# Engineering a Nanobody Against a 2Fe-2S Ferredoxin

The target was a 2Fe-2S ferredoxin from Cytophagales.

Target sequence: MPTVVIANLQSKSIHCEDKRESLLDILLSATDWMHACGAKGRCTTCKAKILSGMENLTPRTRPEEQYAKLNKLREDERLTCQTIPIGDVTIEVPKETQLPHLTYSK

Starting nanobody, numbered sequentially: EVQLVESGGGLVQPGGSLTLSCAASGFISSFNIVAWYRQAPGKKRELVAYIYSGGYTGYMKSVKGRFTISRDNAKNSVYLQMNSLRAEDTAVYYCAAKRRDENGGYWGQGTLVTVSS

A model of the two together, with the target as the first chain:
């Protein structure tokens, strides 16, 4: 059962269900996360910075590769709607998509 | 000193429409995100809609298709167009905004929306 830790949201820890869920769905079960395009891979607002456990995420999808070519997705970032954690991962909420009602650590 | 002022709330019948406005004392374009929240009596405050500096918008599930958030930089304002209003939309609506490099956001005082016959 993978554990997702959000380092800059007071190290919030989310234990994943047996189901193969997208990282975005896992995050939305426990917190608010920006996803302006409705998890369609048509925007980058759902992105997360991966601090550790990149090897525990399913490979980049075609939308992610396209954004990487446009320099809109860094090598340490993933679109949370496009990947499924298969092991433990630690992530950060990027500053540009932080929400006004949540408190983030630097 | 940033101030956000909501306006446009009021009493409306079910199925009706209202437009809420959020005016900023500084430049609305300086905020990375502007969002509408609502709080009904005895309930937690909930995120309703947001508009990101890149122009992307998002909505909570129960309002998607009925509410539209927009930004008008020339009028230094963000709007929430609320259509097909229901009784459960009754709440105090708050505008909030946050800059990219600031922790926490700025909040307005709220505007009351009442949906009732």
């Amino acid at each position: 059962m993978p554990t997702v830790v959000i380092a800059n949201l007071q190290s919030k820890s989310i234990h994943c269900e047996d189901k193969r869920e997208s990282l975005l769905d896992i995050l939305l079960s426990a917190t608010d996360w920006m996803h302006a395009c409705g998890a369609k891979g048509r925007c980058t607002t759902c992105k997360a910075k991966i601090l550790s456990g990149m090897e525990n995420l399913t490979p980049r999808t075609r939308p992610e590769e396209q954004y990487a070519k446009l320099n809109k997705l860094r090598e340490d970032e993933r679109l949370t709607c496009q990947t499924i954690p298969i092991g433990d991962v630690t992530i950060e909420v990027p500053k540009e998509t932080q929400l006004p009602h949540l408190t983030y650590s630097k | 000193e940033v101030q956000l002022v909501e306006s446009g709330g009021g009493l409306v019948q079910p199925g009706g429409s209202l437009t809420l406005s959020c005016a900023a004392s500084g430049f609305i374009s300086s905020f990375n995100i502007v969002a509408w929240y609502r709080q009904a009596p005895g309930k937690k405050r909930e995120l309703v809609a947001y508009i990101y500096s890149g122009g992307y918008t998002g909505y909570m599930k129960s309002v998607k298709g009925r509410f539209t958030i927009s930004r008008d930089n020339a009028k230094n304002s963000v709007y929430l167009q609320m259509n097909s209003l229901r009784a459960e939309d009754t709440a105090v609506y708050y505008c909030a905004a946050k800059r990219r490099d600031e922790n926490g956001g700025y909040w307005g005082q709220g505007t009351l929306v009442t949906v009732s016959s």

All structures and binding outcomes here were predicted by computer rather than measured.

## CDR2 and the CDR3 loop

The first step combined Y50->L in the binder's CDR2 with G105->N in CDR3, and predicted affinity fell. Y50 had packed on target M34 and hydrogen-bonded to the backbone of target H35 and A36, while G105 had only grazed target P100. The variant could not be placed reliably, so neither mutation could be singled out. The starting design remained the template, the best design so far and the basis for the next step.

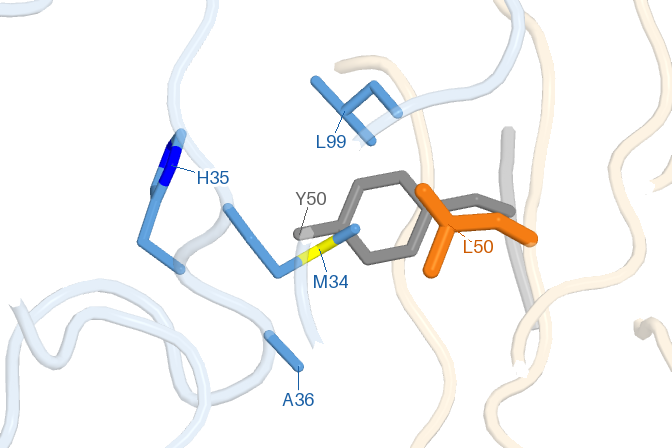
Y50->L is shown near target M34, H35, A36 and L99, with the old side chain gray, the new one orange and target residues blue. These views use one predicted model apiece and draw its polar contacts as dashes; a bond that most other predictions lack is treated as absent in the text.

Step 2, D101->Q in CDR3, left predicted affinity about level. Both side chains merely brushed target K95, suggesting that the negative charge contributed little in this template. Elsewhere, binder Y37 lost its hydrogen bond to the backbone of target H101. The mutation was not kept.

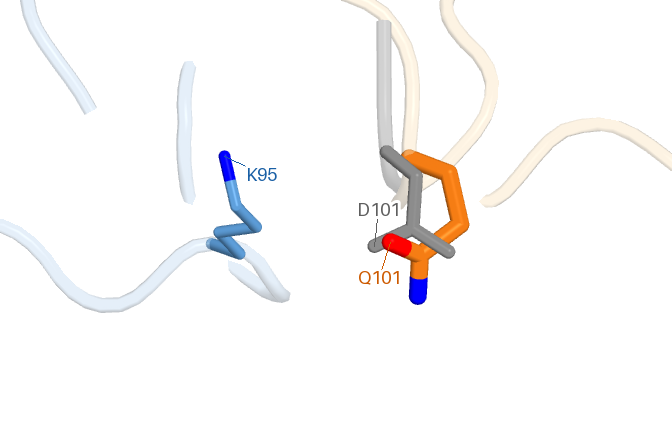
D101->Q is shown beside target K95.

Step 3 made I33->T in CDR1, Y50->I in CDR2, and R100->I and N103->Y in CDR3. Expected binding hardly changed, and the template stood. Position 33 lost target M34, position 50 lost its hydrogen bonds, and position 100 lost a salt bridge to target E96. In return, the large Y103 ring lay against target Y104, S105 and K106, and binder K98 gained contacts with target Q98 and Y104. Gains and losses may have cancelled.

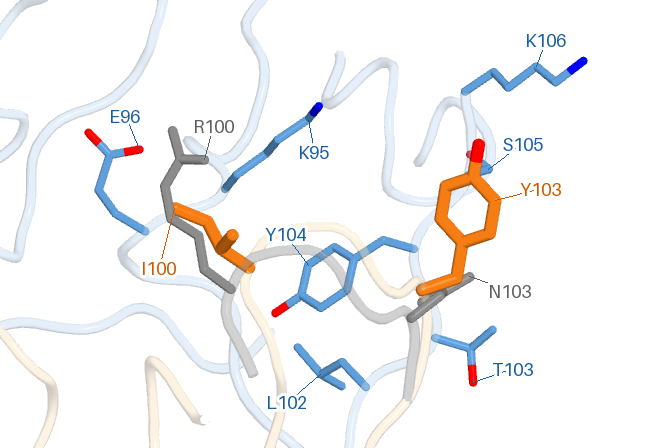
N103->Y and R100->I appear with target K95, E96 and L102 through K106.

In step 4, Y50->R alone gave what was expected to be a weaker binder, and it was discarded. Arginine still packed on target M34 but made no hydrogen bonds to target H35 and A36. Since those bonds had also vanished in step 3 without net cost, the trouble may have been a long, charged side chain beside a nonpolar methionine.

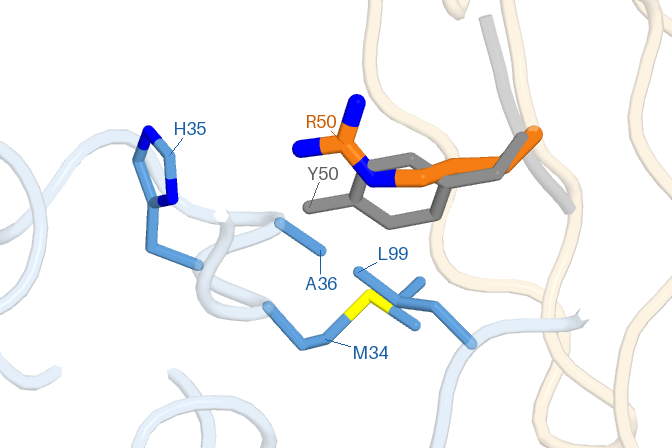
Y50->R is shown with target M34, H35, A36 and L99.

Step 5 paired D101->Y with G105->R in CDR3, and predicted affinity fell sharply. The original residues had only skimmed target K95 and P100, respectively, and the variant had no dependable pose. Replacing a flexible glycine with arginine may have crowded the interface or strained the loop, although that mutation was not isolated. Neither was kept.

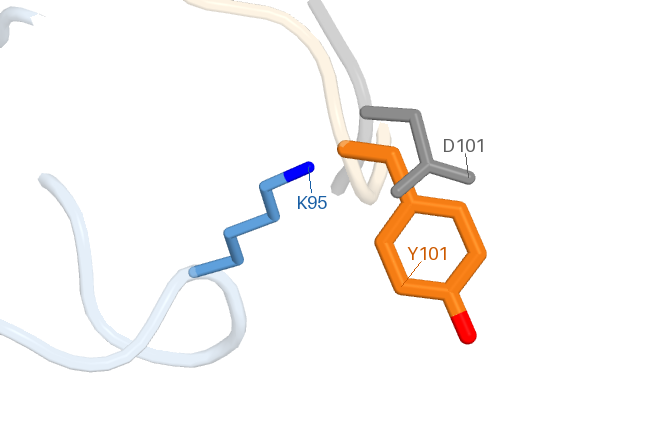
D101->Y appears near target K95, with the variant laid onto the template's pose.

With K98->R and R100->N in CDR3, step 6 lowered predicted affinity and was set aside. Binder K98 had rested on target Q98 and P100. Arginine kept both, added a hydrogen bond to Q98 and reached target L99 and Y104. However, the shorter, neutral N100 lost the salt bridge to target E96, and binder N103 lost its bond to the backbone of target Y104. Wider contact at one position did not ensure a better design.

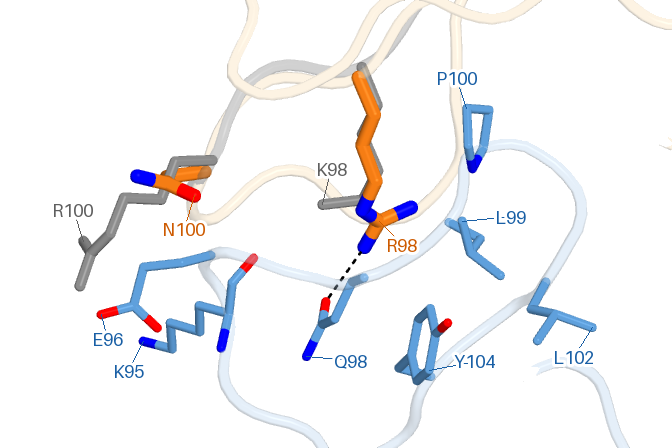
K98->R and R100->N are shown among target K95, E96, Q98, L99, P100 and Y104.

## CDR1 and its neighboring loops

Step 7 introduced I33->V in CDR1 and N103->D in CDR3, with little effect on predicted affinity. Valine preserved isoleucine's nonpolar packing on target M34 and P100, whereas aspartate gave up the hydrogen bond to target Y104. Binder L47 and R100 gained packing on target D32 and E96, respectively, and binder Y56 lost target T45. The template was unchanged.

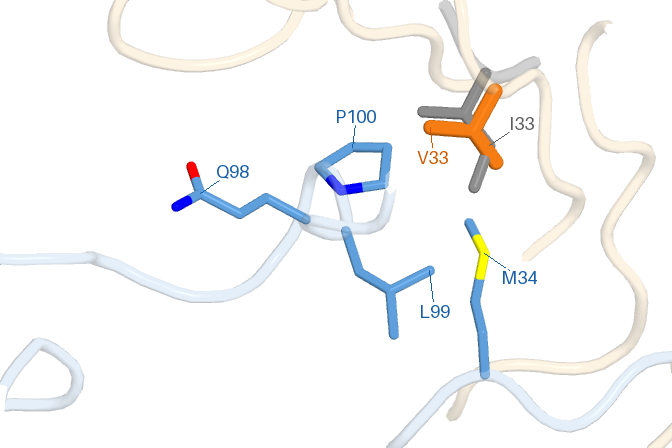
I33->V is shown with target M34, Q98, L99 and P100.

Step 8 joined N32->P in CDR1 to Y50->V in CDR2, and the result was expected to be a much weaker binder. N32 had packed on target E96 and hydrogen-bonded to its backbone, while Y50 had engaged target M34 through A36. No trustworthy pose emerged. Proline cannot donate a hydrogen bond and restricts loop shape, which may have contributed. Both mutations were dropped.

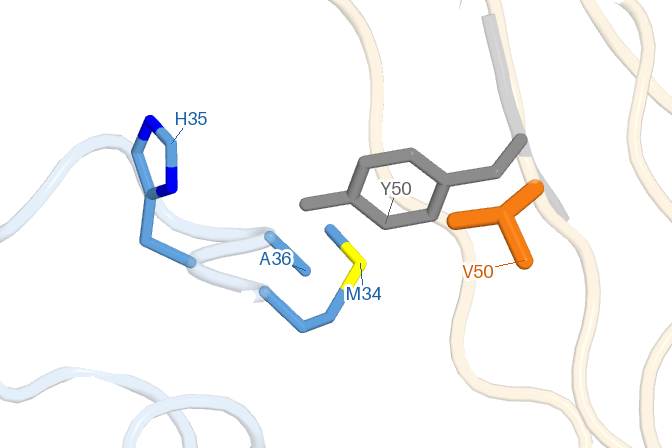
Y50->V appears beside target M34, H35 and A36.

Step 9 combined N32->H in CDR1 with A96->Y, K98->I and N103->S in CDR3. Predicted affinity fell steeply, and the template stayed. Binder A96 and K98 had both packed on target P100, while N32 and N103 had bonded to the target backbone. A tyrosine might not fit where alanine met the proline, but with several mutations and an uncertain pose, the cause remained open.

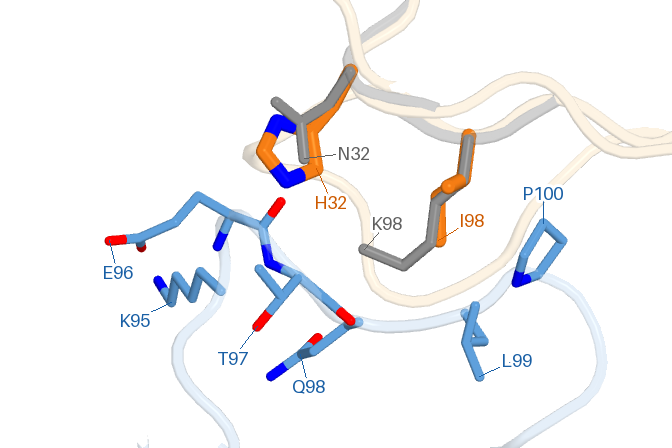
N32->H and K98->I are overlaid on the template's pose near target K95 through P100.

## CDR2 position 56 and the charges of CDR3

In step 10, Y56->A in CDR2 and R100->L in CDR3 left expected binding much the same. Alanine gave up the ring's packing on target A36, C43 and T45, and leucine stayed against target K95 without the salt bridge to E96. Binder Y37 also lost its backbone bond to target H101. New contacts, from binder N103 to target T103 and from binder G105 to target P100, may have compensated. The pair was not adopted.

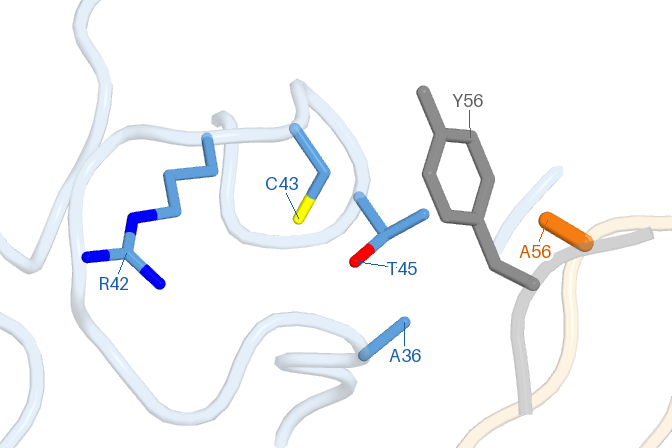
Y56->A is shown with target A36, R42, C43 and T45.

Step 11 made Y56->A alone, and predicted affinity again held steady. Alanine had no lasting contact with the target, and binder Y37 once more lost its bond to the target H101 backbone. The ring at position 56 therefore seemed dispensable despite its packing. The template was retained.

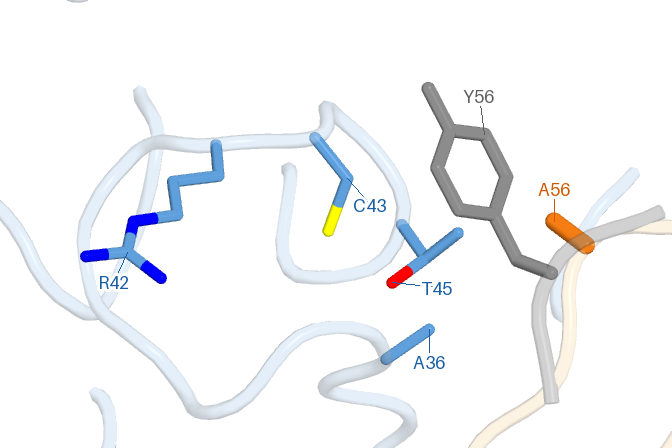
The single mutation Y56->A appears near target A36, R42, C43 and T45.

Step 12 placed R100->E and N103->D in CDR3, without an appreciable shift in predicted affinity. Glutamate packed on target K95 and E96, putting like charges together where a salt bridge had been, and aspartate lost the bond to target Y104. The contacts did not explain this tolerance, though water may have screened the charges. Neither mutation was carried forward.

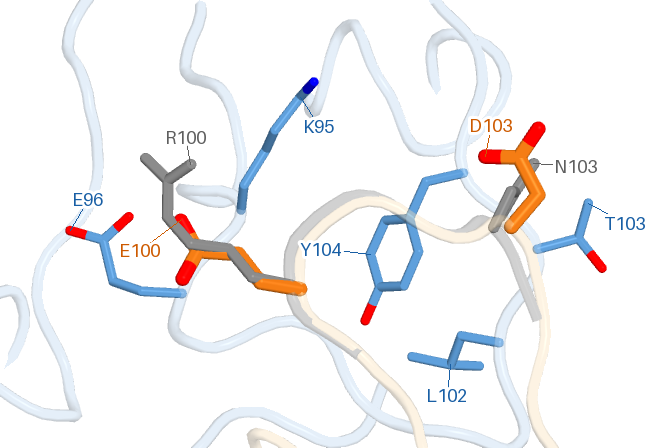
R100->E and N103->D are shown with target K95, E96, L102, T103 and Y104.

The lone CDR3 mutation K98->T in step 13 lowered predicted affinity and was rejected. Lysine had lain against target Q98 and P100, and the threonine variant could not be positioned with confidence. A short, branched side chain probably lacked the reach to replace that packing.

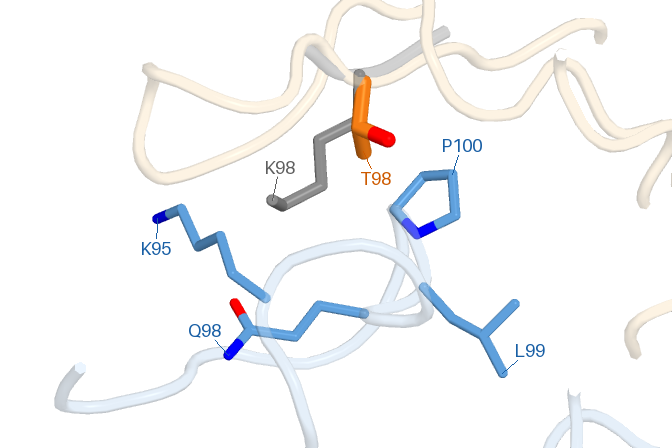
K98->T appears with target K95, Q98, L99 and P100.

## The CDR2 face near target M34 and T45

Step 14 made Y50->N, Y52->F and T57->I in CDR2, together with G104->V in CDR3. Predicted affinity rose, and this variant became the template. N50 only grazed target M34, while F52 kept the ring's packing on target M34, E96 and T97 but lost T45. I57 and V104 made only glancing contact.

Elsewhere, binder Y37 gained packing on target P100, binder N32 bonded to the backbone of target K95, and binder K98 bonded to target Q98. Binder Y56 lost target A36, and binder N103 lost its bond to target Y104. The benefit may have come from the nanobody settling differently, but no single mutation could be credited.

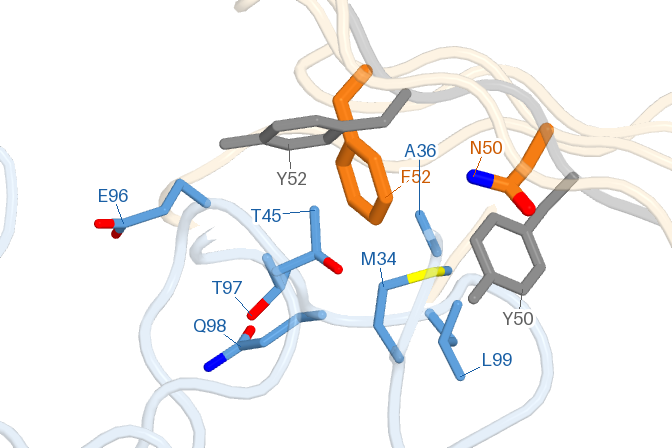
Y52->F and Y50->N are shown among target M34, A36, T45, E96 and T97.

Step 15 applied F52->V in CDR2 and A96->T in CDR3, and a far weaker binder was predicted. F52 had covered target M34, E96 and T97, and A96 had sat against target P100. With no reliable new pose, loss of the aromatic surface and crowding of the proline were both plausible causes. The step 14 template stayed.

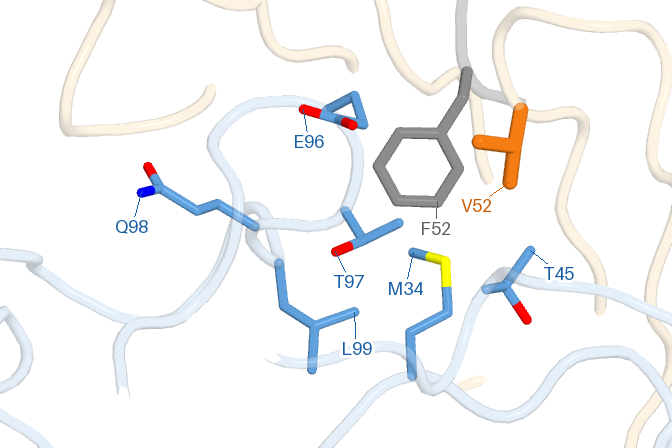
F52->V appears with target M34, T45 and E96 through L99.

In step 16, Y56->V in CDR2 and D101->E in CDR3 raised predicted affinity, and both entered the template. Y56 had by then been hydrogen-bonding to target T44 and packing on T45, whereas valine only brushed target A36 and T45. D101 had formed a salt bridge with target K95, which glutamate kept while also packing on that lysine. Binder N32 lost its packing on target E96. Glutamate's extra length may have helped, although it was not tested alone.

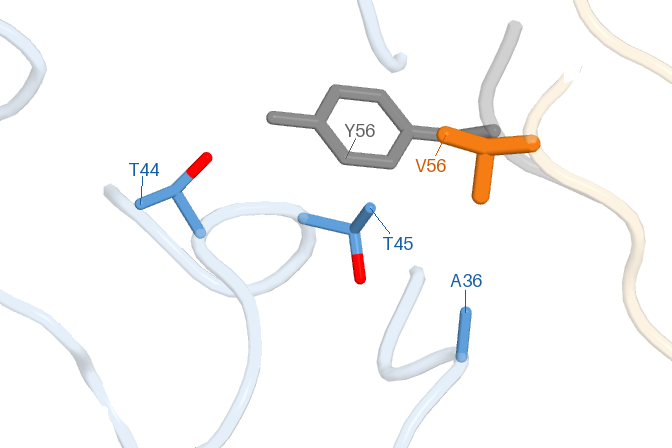
Y56->V is shown near target A36, T44 and T45.

## Around the target's K95 to Y104 loop

Step 17 combined N50->V in CDR2 with A97->V, R100->Q and E102->T in CDR3. Predicted affinity dropped markedly, and none was kept. Of the replaced residues, only R100 had made substantial contact, with target K95 and E96, yet its salt bridge had been expendable earlier. The variant had no credible pose. The added branched side chains may have disturbed the loops, but the contacts could not settle this.

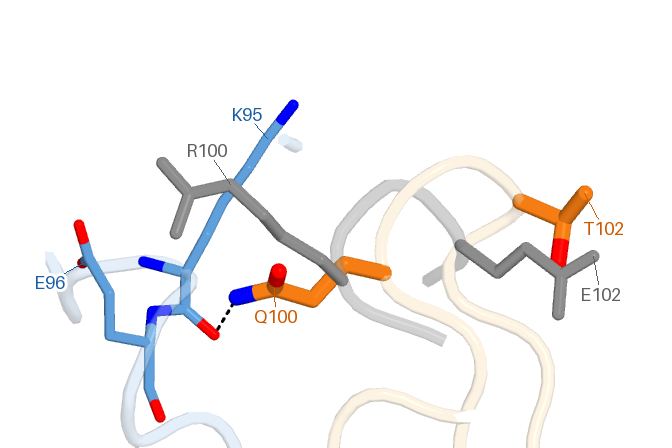
R100->Q and E102->T appear beside target K95 and E96.

Step 18 made I33->V alone in CDR1. The variant was expected to be a stronger binder and became the template. Both side chains packed on target P100, but binder A35 now reached that proline too, binder Y37 bonded to the backbone of target H101, and binder V56 packed on target T45. Trimming a methyl group may have allowed closer seating. The same mutation had brought no gain alongside N103->D in step 7, so its value apparently depended on the surrounding sequence.

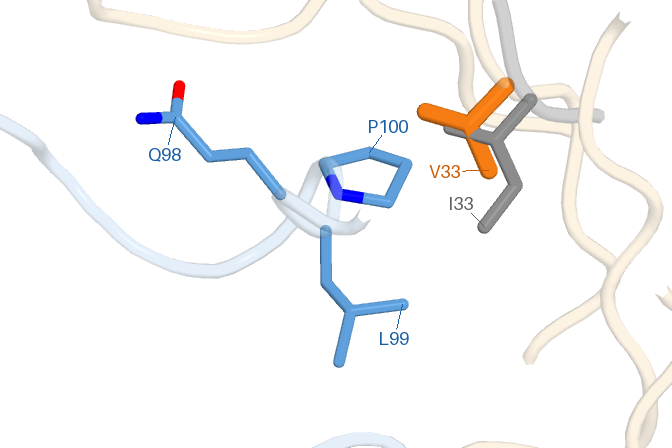
I33->V is shown with target Q98, L99 and P100.

Step 19 coupled the CDR1 reversal V33->I with K98->Q, R100->Y and N103->S in CDR3, and predicted affinity fell a long way. In the template, V33 had packed on target P100, K98 had engaged target Q98, P100 and Y104, R100 had paired with target E96, and N103 had held target Y104. The variant's pose was unresolved. Undoing step 18 and removing the lysine were likely contributors, and the template was kept.

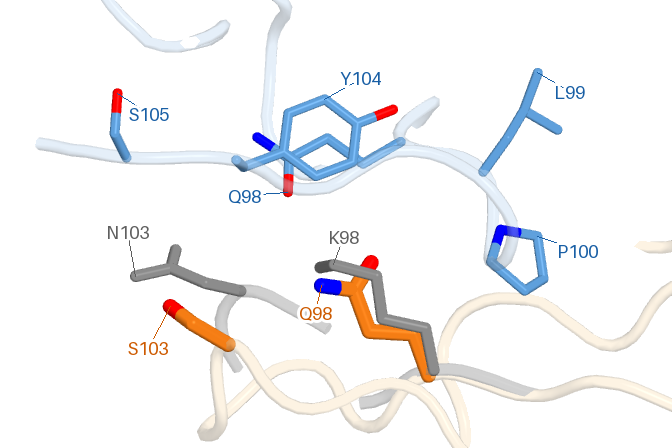
K98->Q and N103->S are overlaid on the template's pose near target Q98, L99, P100, Y104 and S105.

## The interface as a whole

The best design was the template from step 18, carrying I33->V, Y50->N, Y52->F, Y56->V, T57->I, D101->E and G104->V. It was expected to be a far stronger binder than the start, with moderate confidence in its modelled interface.

Final sequence: EVQLVESGGGLVQPGGSLTLSCAASGFISSFNVVAWYRQAPGKKRELVANIFSGGVIGYMKSVKGRFTISRDNAKNSVYLQMNSLRAEDTAVYYCAAKRREENVGYWGQGTLVTVSS

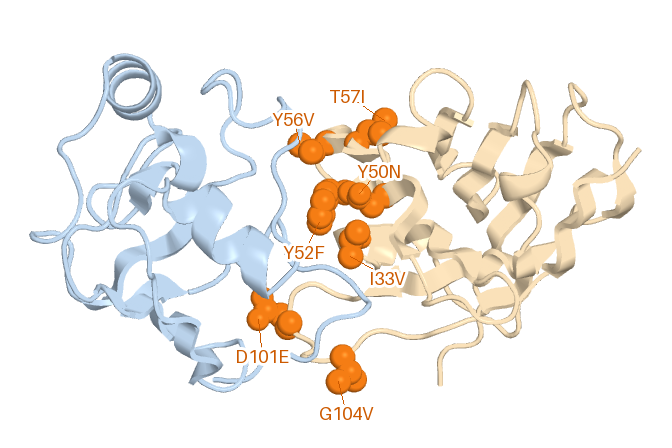
The whole final complex is shown with the target pale blue, the binder pale orange and the side chains that differ from the start as orange spheres.

The predictions favored a binder that enclosed target P100 and H101. Small nonpolar side chains at binder positions 33, 35 and 96 met the proline, framework Y37 contacted both residues, and framework W107 lay against the histidine. Lysine was preferred at binder position 98, reaching target Q98, P100 and Y104, and an aromatic ring at position 52 covered target M34, E96 and T97. Binder N32 and N103 hydrogen-bonded to the target backbone, while binder R100 and E101 complemented the charges of target E96 and K95.

The tyrosines at binder positions 50 and 56 and the R100 salt bridge appeared replaceable in suitable combinations. The predictions argued most directly against arginine at position 50 and threonine at 98. Every variant that replaced binder N32, A96 or G105, or removed the ring at 52, also lost predicted affinity, although those mutations always came with others and so warranted caution rather than a firm rule.